Designing a nanobody against a probable phosphoglycerate mutase

A histidine sits in a loop of our target, directly after an arginine, a pairing typical of the phosphoglycerate mutase family. What should a binder offer the surface around it? The target is a probable phosphoglycerate mutase from Nocardioidaceae, and the binder is a nanobody of 117 residues. Every structure and outcome here is computed rather than measured, with each design judged at its modelled interface.

Target sequence: MPGMPVRHLYLARHAEPGDDGRLTERGVQQAELLGRRLSKVPFGSVQHGPLPRATETAQLVARQLGSQVPVVELEAAGDYVPHVPSPDEVDPEHRAGVMAFLADVSSAEAAQGAELAAEAIRLLTGPEQGDGDSHHLVVTHAFTVGWLVRHACGAPPWRWLGLDNGHAALTVLRYSTDRPPTMVVFNDMSHLPDELRLTGHTW

Starting nanobody: QLQLVESGGGLVQAGGSLRLSCTASGSARAMGWFRQGPGKEREFVAVINVDTGETYYVDSVKGRFTISRDNAKNTLYLQMNSLKSEDTAVYYCAAKTGPGEERKYYWGKGTRVTVSS

The two are predicted to dock like this:
């Protein structure tokens, strides 16, 4: 029998933005190097969050791909807070710091973020229904990568915090029906020279 | 650039009270107080969401400290009652601006509180 169909989810955090929200010269270099690394992957599409920094990264990466691949905007790949925990969810020794970190998030923003976070899981994760493997690139943001990695690993919902990742870093998740989601690599910057690594810490 | 200026620190006897102030030069989404005692790391004390007024406190100050804000003066307060020697620290005002992953944190220069026995 053929093997189980596998969804290969490639998550990239956008490249370095400047103060205007557009990519810096360094960010352009990061995105181009990411694209070269991904150039041999048979992506069916490139999806990205709506903000300019994600859009520009996705466009630069798509230019490096070997075929014309659709570039599609996805709101659920945007920049939002995916989960605001209640205080009792958080381990006591970290509770004050976590609640302070999220104190600026209103109830309305939390509700909107939770809806987008659930939508990201629905649209981007889980096994393929067809017989073949699929490859999907999503250019997104640090919080969204952390949320999807947290979900794939079955960690408590608040632990999307602590899964920090750099500008233009790559994460790869695999989904099939015959095993739990697999994290193949997280926060991989091997396509970047040292001077372009370790930017954009969020936590 | 958001500027934060603290005031109101000083020397106070244990059991006493002190009120700290922090004036901000612009808008923030949340404002709060942190403190750093002698030989210790900076720790969270209290925070207020500017839009909703929701507050959160570290357990060691609950019931003794009250965070509040005067919208008209763009000024943050920390009312500190029943002070203990453990409350001795430099107190820093902090503010967060901008949503999402690219949040910016701003800090004041601090105001010293010394609680004597």
């Amino acid at each position: 029998m053929p093997g189980m169909p596998v969804r290969h989810l490639y998550l990239a955090r956008h490249a370095e933005p400047g103060d205007d929200g557009r990519l810096t010269e360094r960010g352009v270099q990061q995105a181009e190097l990411l694209g070269r690394r991904l150039s041999k992957v048979p992506f069916g599409s490139v999806q990205h969050g709506p903000l300019p920094r994600a859009t520009e990264t996705a466009q630069l990466v798509a230019r490096q791909l070997g075929s014309q691949v659709p570039v599609v905007e996805l709101e659920a790949a945007g920049d939002y807070v995916p989960h605001v925990p209640s205080p009792d969810e958080v381990d006591p020794e970290h509770r004050a710091g976590v609640m302070a970190f999220l104190a600026d998030v209103s109830s309305a923003e939390a509700a909107q973020g939770a809806e987008l976070a659930a939508e990201a899981i629905r649209l981007l994760t889980g096994p393929e229904q067809g017989d073949g493997d699929s490859h999907h690139l999503v250019v997104t943001h640090a919080f969204t990568v952390g949320w999807l990695v947290r979900h794939a690993c079955g960690a408590p919902p608040w632990r999307w915090l602590g899964l920090d990742n750099g500008h233009a870093a790559l994460t790869v998740l695999r989904y099939s029906t015959d095993r739990p989601p697999t994290m193949v690599v997280f926060n991989d910057m091997s396509h970047l020279p040292d001077e372009l690594r370790l930017t954009g810490h969020t936590w | 650039q958001l500027q934060l200026v603290e005031s109101g620190g000083g020397l106070v006897q244990a059991g006493g009270s002190l009120r700290l102030s922090c004036t901000a030069s612009g808008s923030a989404r949340a404002m709060g107080w942190f403190r750093q005692g002698p030989g210790k790391e900076r720790e969270f004390v209290a925070v207020i969401n500017v839009d909703t007024g929701e507050t959160y406190y570290v357990d060691s100050v609950k019931g003794r400290f009250t965070i509040s804000r005067d919208n008209a003066k763009n000024t943050l307060y920390l009312q500190m009652n029943s002070l203990k020697s453990e409350d001795t620290a430099v107190y820093y005002c902090a503010a967060k601006t901008g949503p999402g992953e690219e949040r910016k944190y701003y800090w004041g220069k601090g105001t010293r509180v010394t609680v004597s026995s």

Numbering runs sequentially along each chain, without an antibody scheme. Target residues are always labelled as such, and all others belong to the binder. At the start, E101 reaches that histidine, target H14, and both E101 and E102 form salt bridges with target R13. R29, K96 and R103 gather around target D104, while F44 and Y56 lie against a target helix. Each step mutates the working design, meaning the best so far.

1. Is R29Q with E102W a gain or a loss for binding, in your view? Prediction: seemingly a loss. Glutamine at 29 still touches target D104, but gives up arginine's hydrogen bond to that backbone and its salt bridges with target D104 and E109. Tryptophan at 102 trades the salt bridge with target R13 for packing against target P17 and R53. Lost charge pairing is a plausible cause, though we cannot divide the blame. We keep the starting design.

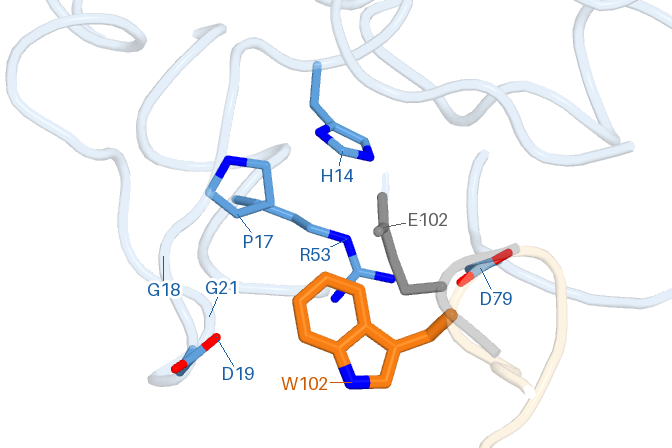
E102W near target H14, P17 and R53, with the old side chain gray, the new one orange and target residues blue. Each close-up shows one of several predicted models, with close polar atoms joined by dashes; the text counts only contacts that most of the models share.

2. How would you describe the impact of N49F on binding? Prediction: strongly negative, most likely. N49 hydrogen bonds to the backbone of target A103, and with phenylalanine there, the nanobody cannot be placed reliably on the target. The ring cannot make that bond and may be too bulky, but without a trustworthy structure this remains an inference. N49 stays.

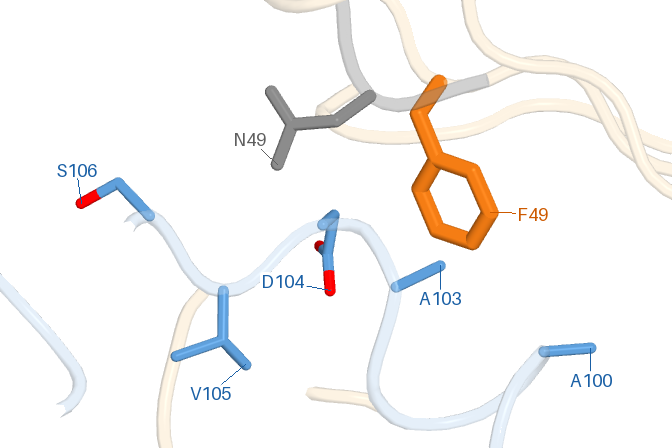
N49F beside target A100, A103 and D104.

3. Does A30L with P99V sacrifice binding strength? Prediction: no, strength improves. Alanine at 30 rests against target D104, whereas the longer leucine also reaches target A103, which V47 stops touching. Proline at 99 has no stable partner, and valine only grazes target E109. Added nonpolar contact may help, as may freeing the loop from proline's backbone constraint. Both mutations enter the working design.

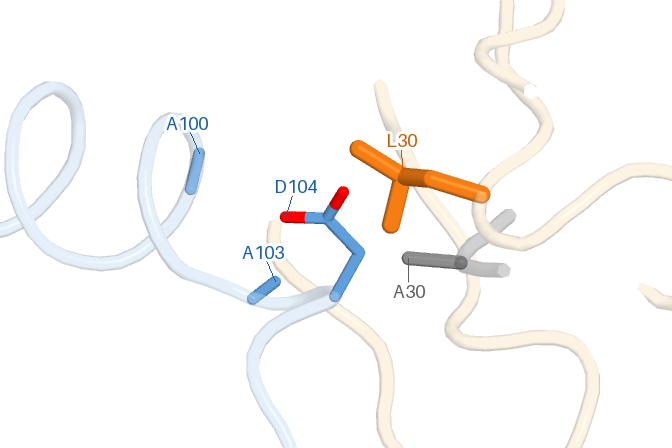
A30L beside target A100, A103 and D104.

4. What does L30R with R103L do to affinity for the target? Prediction: lowers it sharply. Beforehand, L30 lies against target A103 and D104, and R103 against target F101. Afterward, no dependable binding arrangement emerges, so we have no new contacts to interpret. A charged arginine may fit poorly where leucine packs, but either mutation could be responsible. Neither is kept.

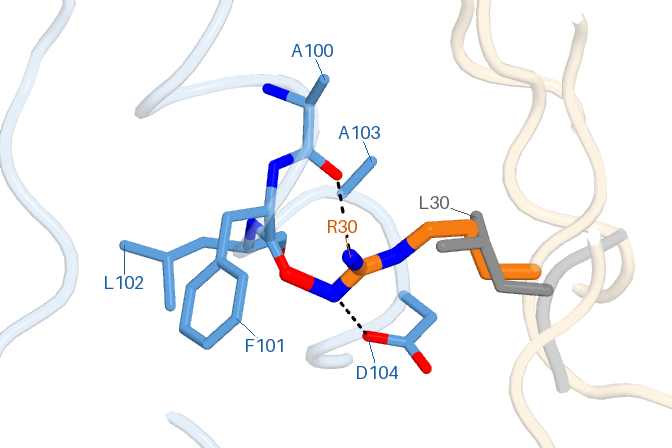
L30R with target F101, A103 and D104.

5. Would you call K96R a gain or a loss for binding? Prediction: seemingly a gain. In the current working design, the lysine only hydrogen bonds to the backbone of target F101. Arginine keeps that bond, packs against the same residue and forms a salt bridge with target D104. Its broad, flat charged group probably serves both neighbours more easily. The gain comes although R29 loses its salt bridge with target D104, K104 loses its own with target D19, and R103 leaves target F101. We carry R96 forward.

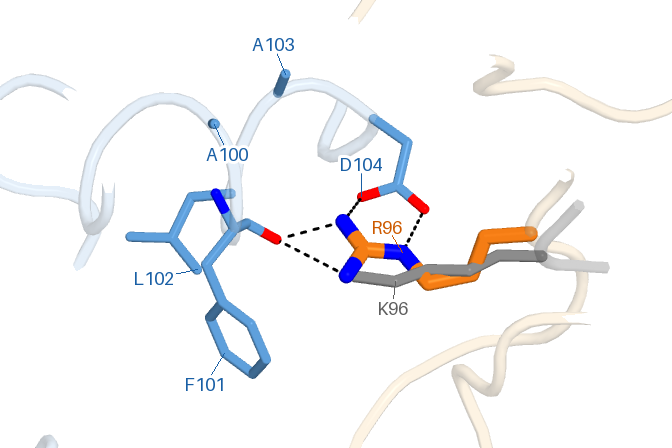
K96R with target A100, F101 and D104.

6. How would you describe the impact of L30F with N49R? Prediction: very negative for binding, most likely. Phenylalanine loses leucine's hold on target A103 and D104 and merely brushes target E109. Arginine at 49 finds no lasting partner in place of the backbone of target A103, and Y56 comes away from target M99 and A100. The larger side chains seem to dislodge this face of the nanobody, although their separate effects are unknown. We discard both.

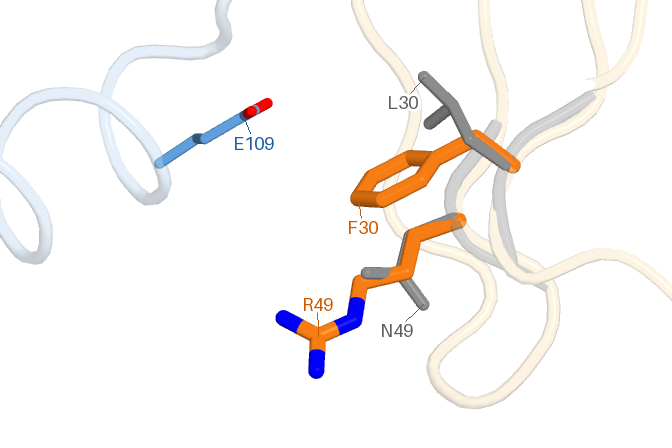
L30F and N49R with target E109, the old binder superimposed on the new pose.

7. Does R29K sacrifice binding strength? Prediction: no, strength is roughly preserved. Arginine hydrogen bonds to the backbone of target D104 and pairs with target E109, while lysine simply leans on target D104. The contacts alone would suggest a loss, so perhaps those bonds contribute little, or a nearby positive charge suffices. With no clear advantage to lysine, R29 remains.

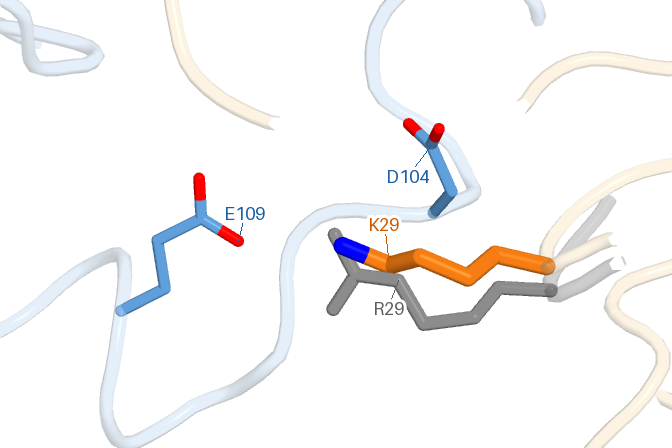
R29K with target D104 and E109.

8. What does G100R with E102Y do to affinity? Prediction: leaves it about unchanged. Glycine hardly reaches the target, but arginine lies along target D79, Y80, V81 and F143, hydrogen bonds to the backbone of target D79 and pairs with target E109. V99 and K104 also gain packing. Meanwhile, tyrosine at 102 exchanges the glutamate's current salt bridge with target R53 for contact with target P17, and E101 withdraws from target D79 and F143. Gains and losses may cancel, and we adopt neither mutation.

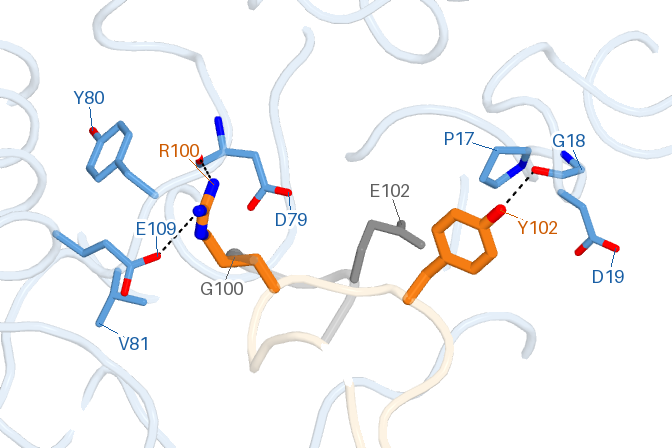
G100R and E102Y among target P17, D79, Y80, V81 and E109.

9. Is G100L with R103F a gain or a loss for binding, would you say? Prediction: seemingly a gain. Leucine settles against target D79 and Y80, where glycine offers almost nothing. Phenylalanine at 103 packs against target F101, giving up arginine's hydrogen bond to that backbone and its salt bridge with target D104. V99 now meets target F101 too, E102 pairs with target R13, and E101 shifts from target D79 and F143 toward target A142. Covering aromatic target surface with nonpolar side chains plausibly outweighs the lost polar bonds. The mutations share the credit, and both are kept.

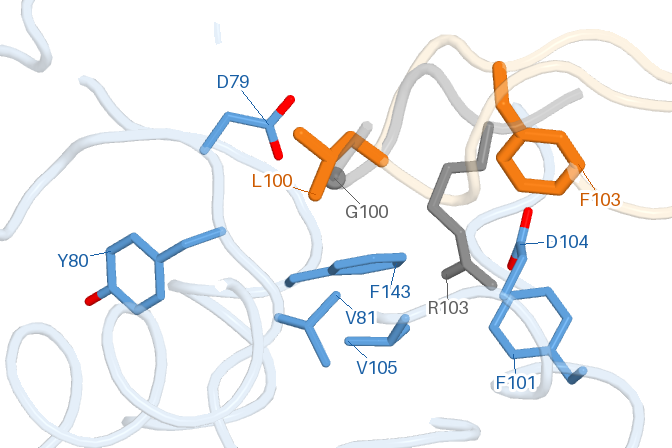
G100L and R103F among target D79, Y80, F101, D104 and F143.

10. How would you describe the impact of L30A with V99P on binding? Prediction: strongly negative, most likely. This restores the starting residues at both positions. Alanine still touches target A103 and D104, but proline leaves target F101 and only skims target R53 and D79. F44 also loses target G97, and Y56 loses target A100. Proline may be bending the loop unfavorably, yet, as in step 3, the positions change together and neither is isolated. L30 and V99 stay.

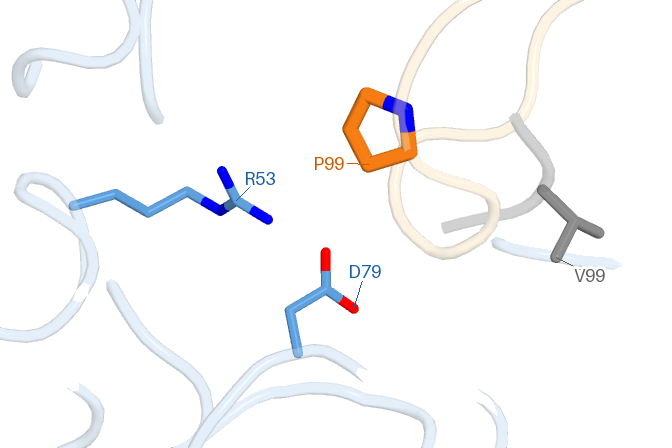
V99P with target R53 and D79, the old binder overlaid on the new pose.

11. Does G98S sacrifice binding strength? Prediction: no, strength improves. Glycine and serine alike make only glancing contact with target D104, and nearby E101 shifts its packing from target A142 to target D79. These contacts do not explain the result. Serine is less flexible than glycine and might steady the loop. S98 joins the working design.

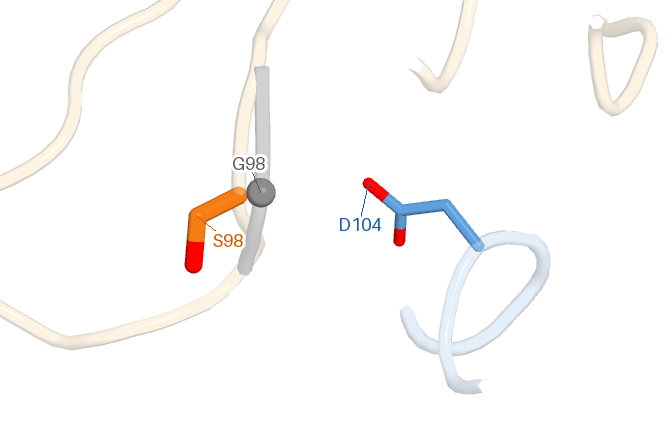
G98S near target D104.

12. What does E102S do to affinity for the target? Prediction: lowers it. By now the glutamate forms a salt bridge with target R13, hydrogen bonds to target H167 and nestles against target H14, P17 and R53. Short, neutral serine maintains none of this, and E101 also loses its hydrogen bond to the backbone of target A142. Because this mutation comes alone, it suggests that glutamate's reach and charge suit this arginine and histidine pocket. We retain E102.

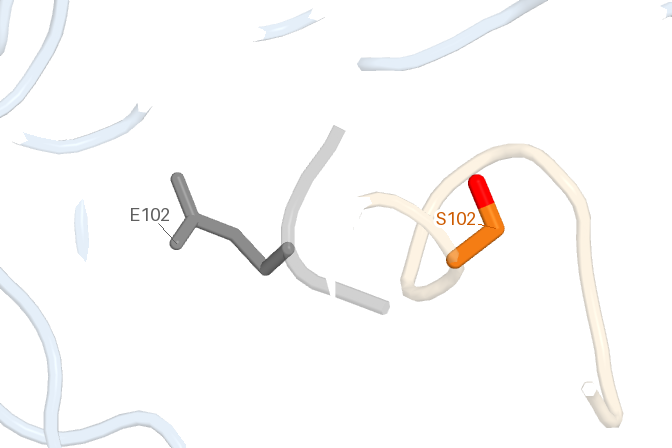
E102S with the old binder overlaid on the new pose and no target residue near enough to draw.

13. In your view, is Y56T with E101D a gain or a loss for binding? Prediction: seemingly a large loss. Tyrosine spans target M99, A100 and A103, whereas threonine reaches only target A100. E101 forms salt bridges with target R13 and R53 and hydrogen bonds to target H14, H141 and the A142 backbone, whereas aspartate just grazes target R53 and D79. Aspartate has the same charge but is one carbon shorter, so reach appears to matter. The missing tyrosine ring may contribute too, and we keep neither mutation.

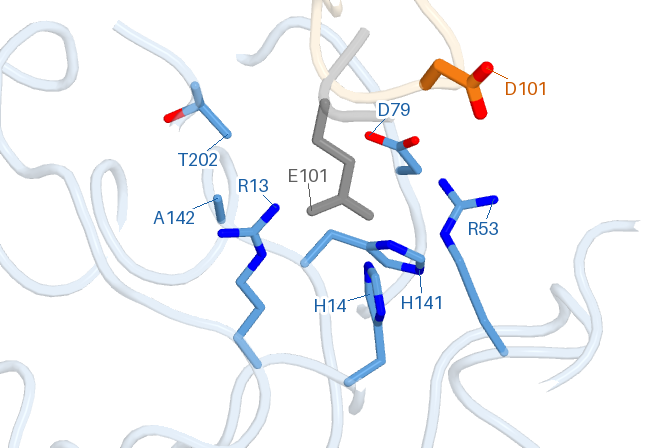
E101D with target R13, H14, R53, D79 and H141.

14. How would you describe the impact of S98R with L100I? Prediction: very negative for binding, most likely. Arginine at 98 finds no consistent partner, losing even serine's faint touch on target D104. Isoleucine keeps target D79 and Y80 but misses target F143, which leucine now reaches. F103 picks up target F101 and F143, but V99 leaves target F101, E101 loses its bond to target A142, and E102 leaves target H14. Bulk at 98, branching near the backbone at 100, or both may distort the loop. The working design stands.

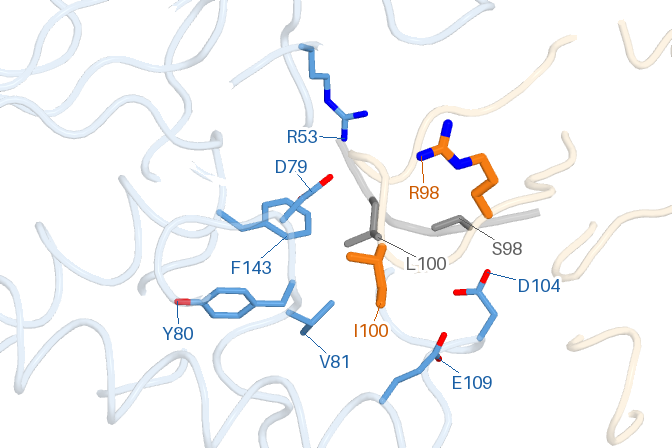
S98R and L100I with target D79, Y80, D104 and F143.

15. Does V99M with E102N sacrifice binding strength? Prediction: yes, a great deal of it. Methionine lies against target V81 and E109 instead of valine's partner, target F101. Asparagine abandons the pocket around target R13 and touches only target T202. E101 loses target H14 and L100 loses target F143, and new contacts from R29 and F103 apparently fail to compensate. Losing the glutamate fits step 12, though methionine may add to the damage. Both mutations are dropped.

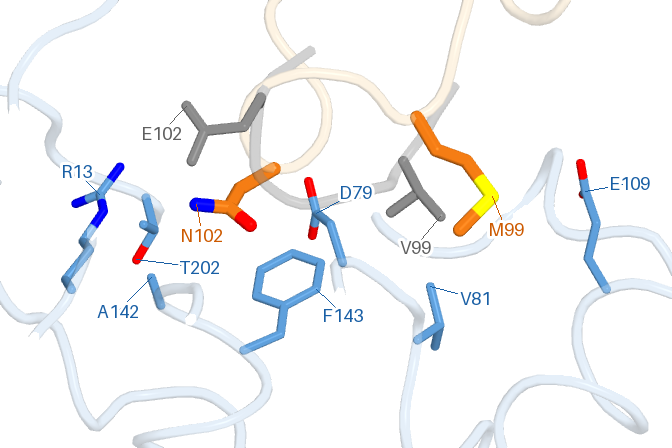
V99M and E102N with target R13, V81, E109 and T202, the old binder superimposed on the new pose.

The best design overall is the one from step 11, carrying A30L, K96R, G98S, P99V, G100L and R103F. It is predicted to bind far better than the start, and its interface is modelled with confidence.

Final nanobody: QLQLVESGGGLVQAGGSLRLSCTASGSARLMGWFRQGPGKEREFVAVINVDTGETYYVDSVKGRFTISRDNAKNTLYLQMNSLKSEDTAVYYCAARTSVLEEFKYYWGKGTRVTVSS

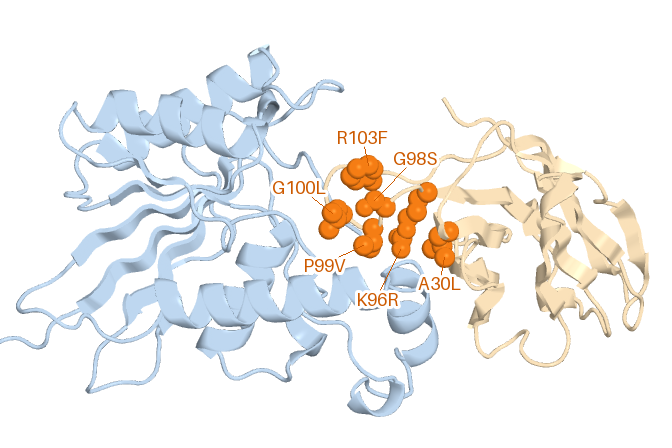
The whole final complex, with the target pale blue, the binder pale orange and side chains that differ from the start as orange spheres.

So what does this target want from a binder? The predictions favor glutamates at 101 and 102, long enough to reach the pocket of target R13, H14, R53, H141 and H167. Beside them they favor nonpolar side chains, with V99 on target F101 and L100 across target D79, Y80 and F143. Phenylalanine at 103 is supported only in company with L100 and has no steady contact in the final model, while serine at 98 seems to help indirectly.

Along the target helix and the loop after it, the predictions favor aromatic packing from F44 and Y56, leucine at 30, and asparagine at 49 bonded to the backbone of target A103. They prefer arginine at 96, linking target F101 and D104, and accept either arginine or lysine at 29. They disfavor phenylalanine at 49 and serine at 102. With less certainty, since these mutations come in pairs, they also warn against arginine at 30, 49 or 98, phenylalanine at 30, proline or methionine at 99, isoleucine at 100, asparagine at 102, and shorter side chains at 56 and 101.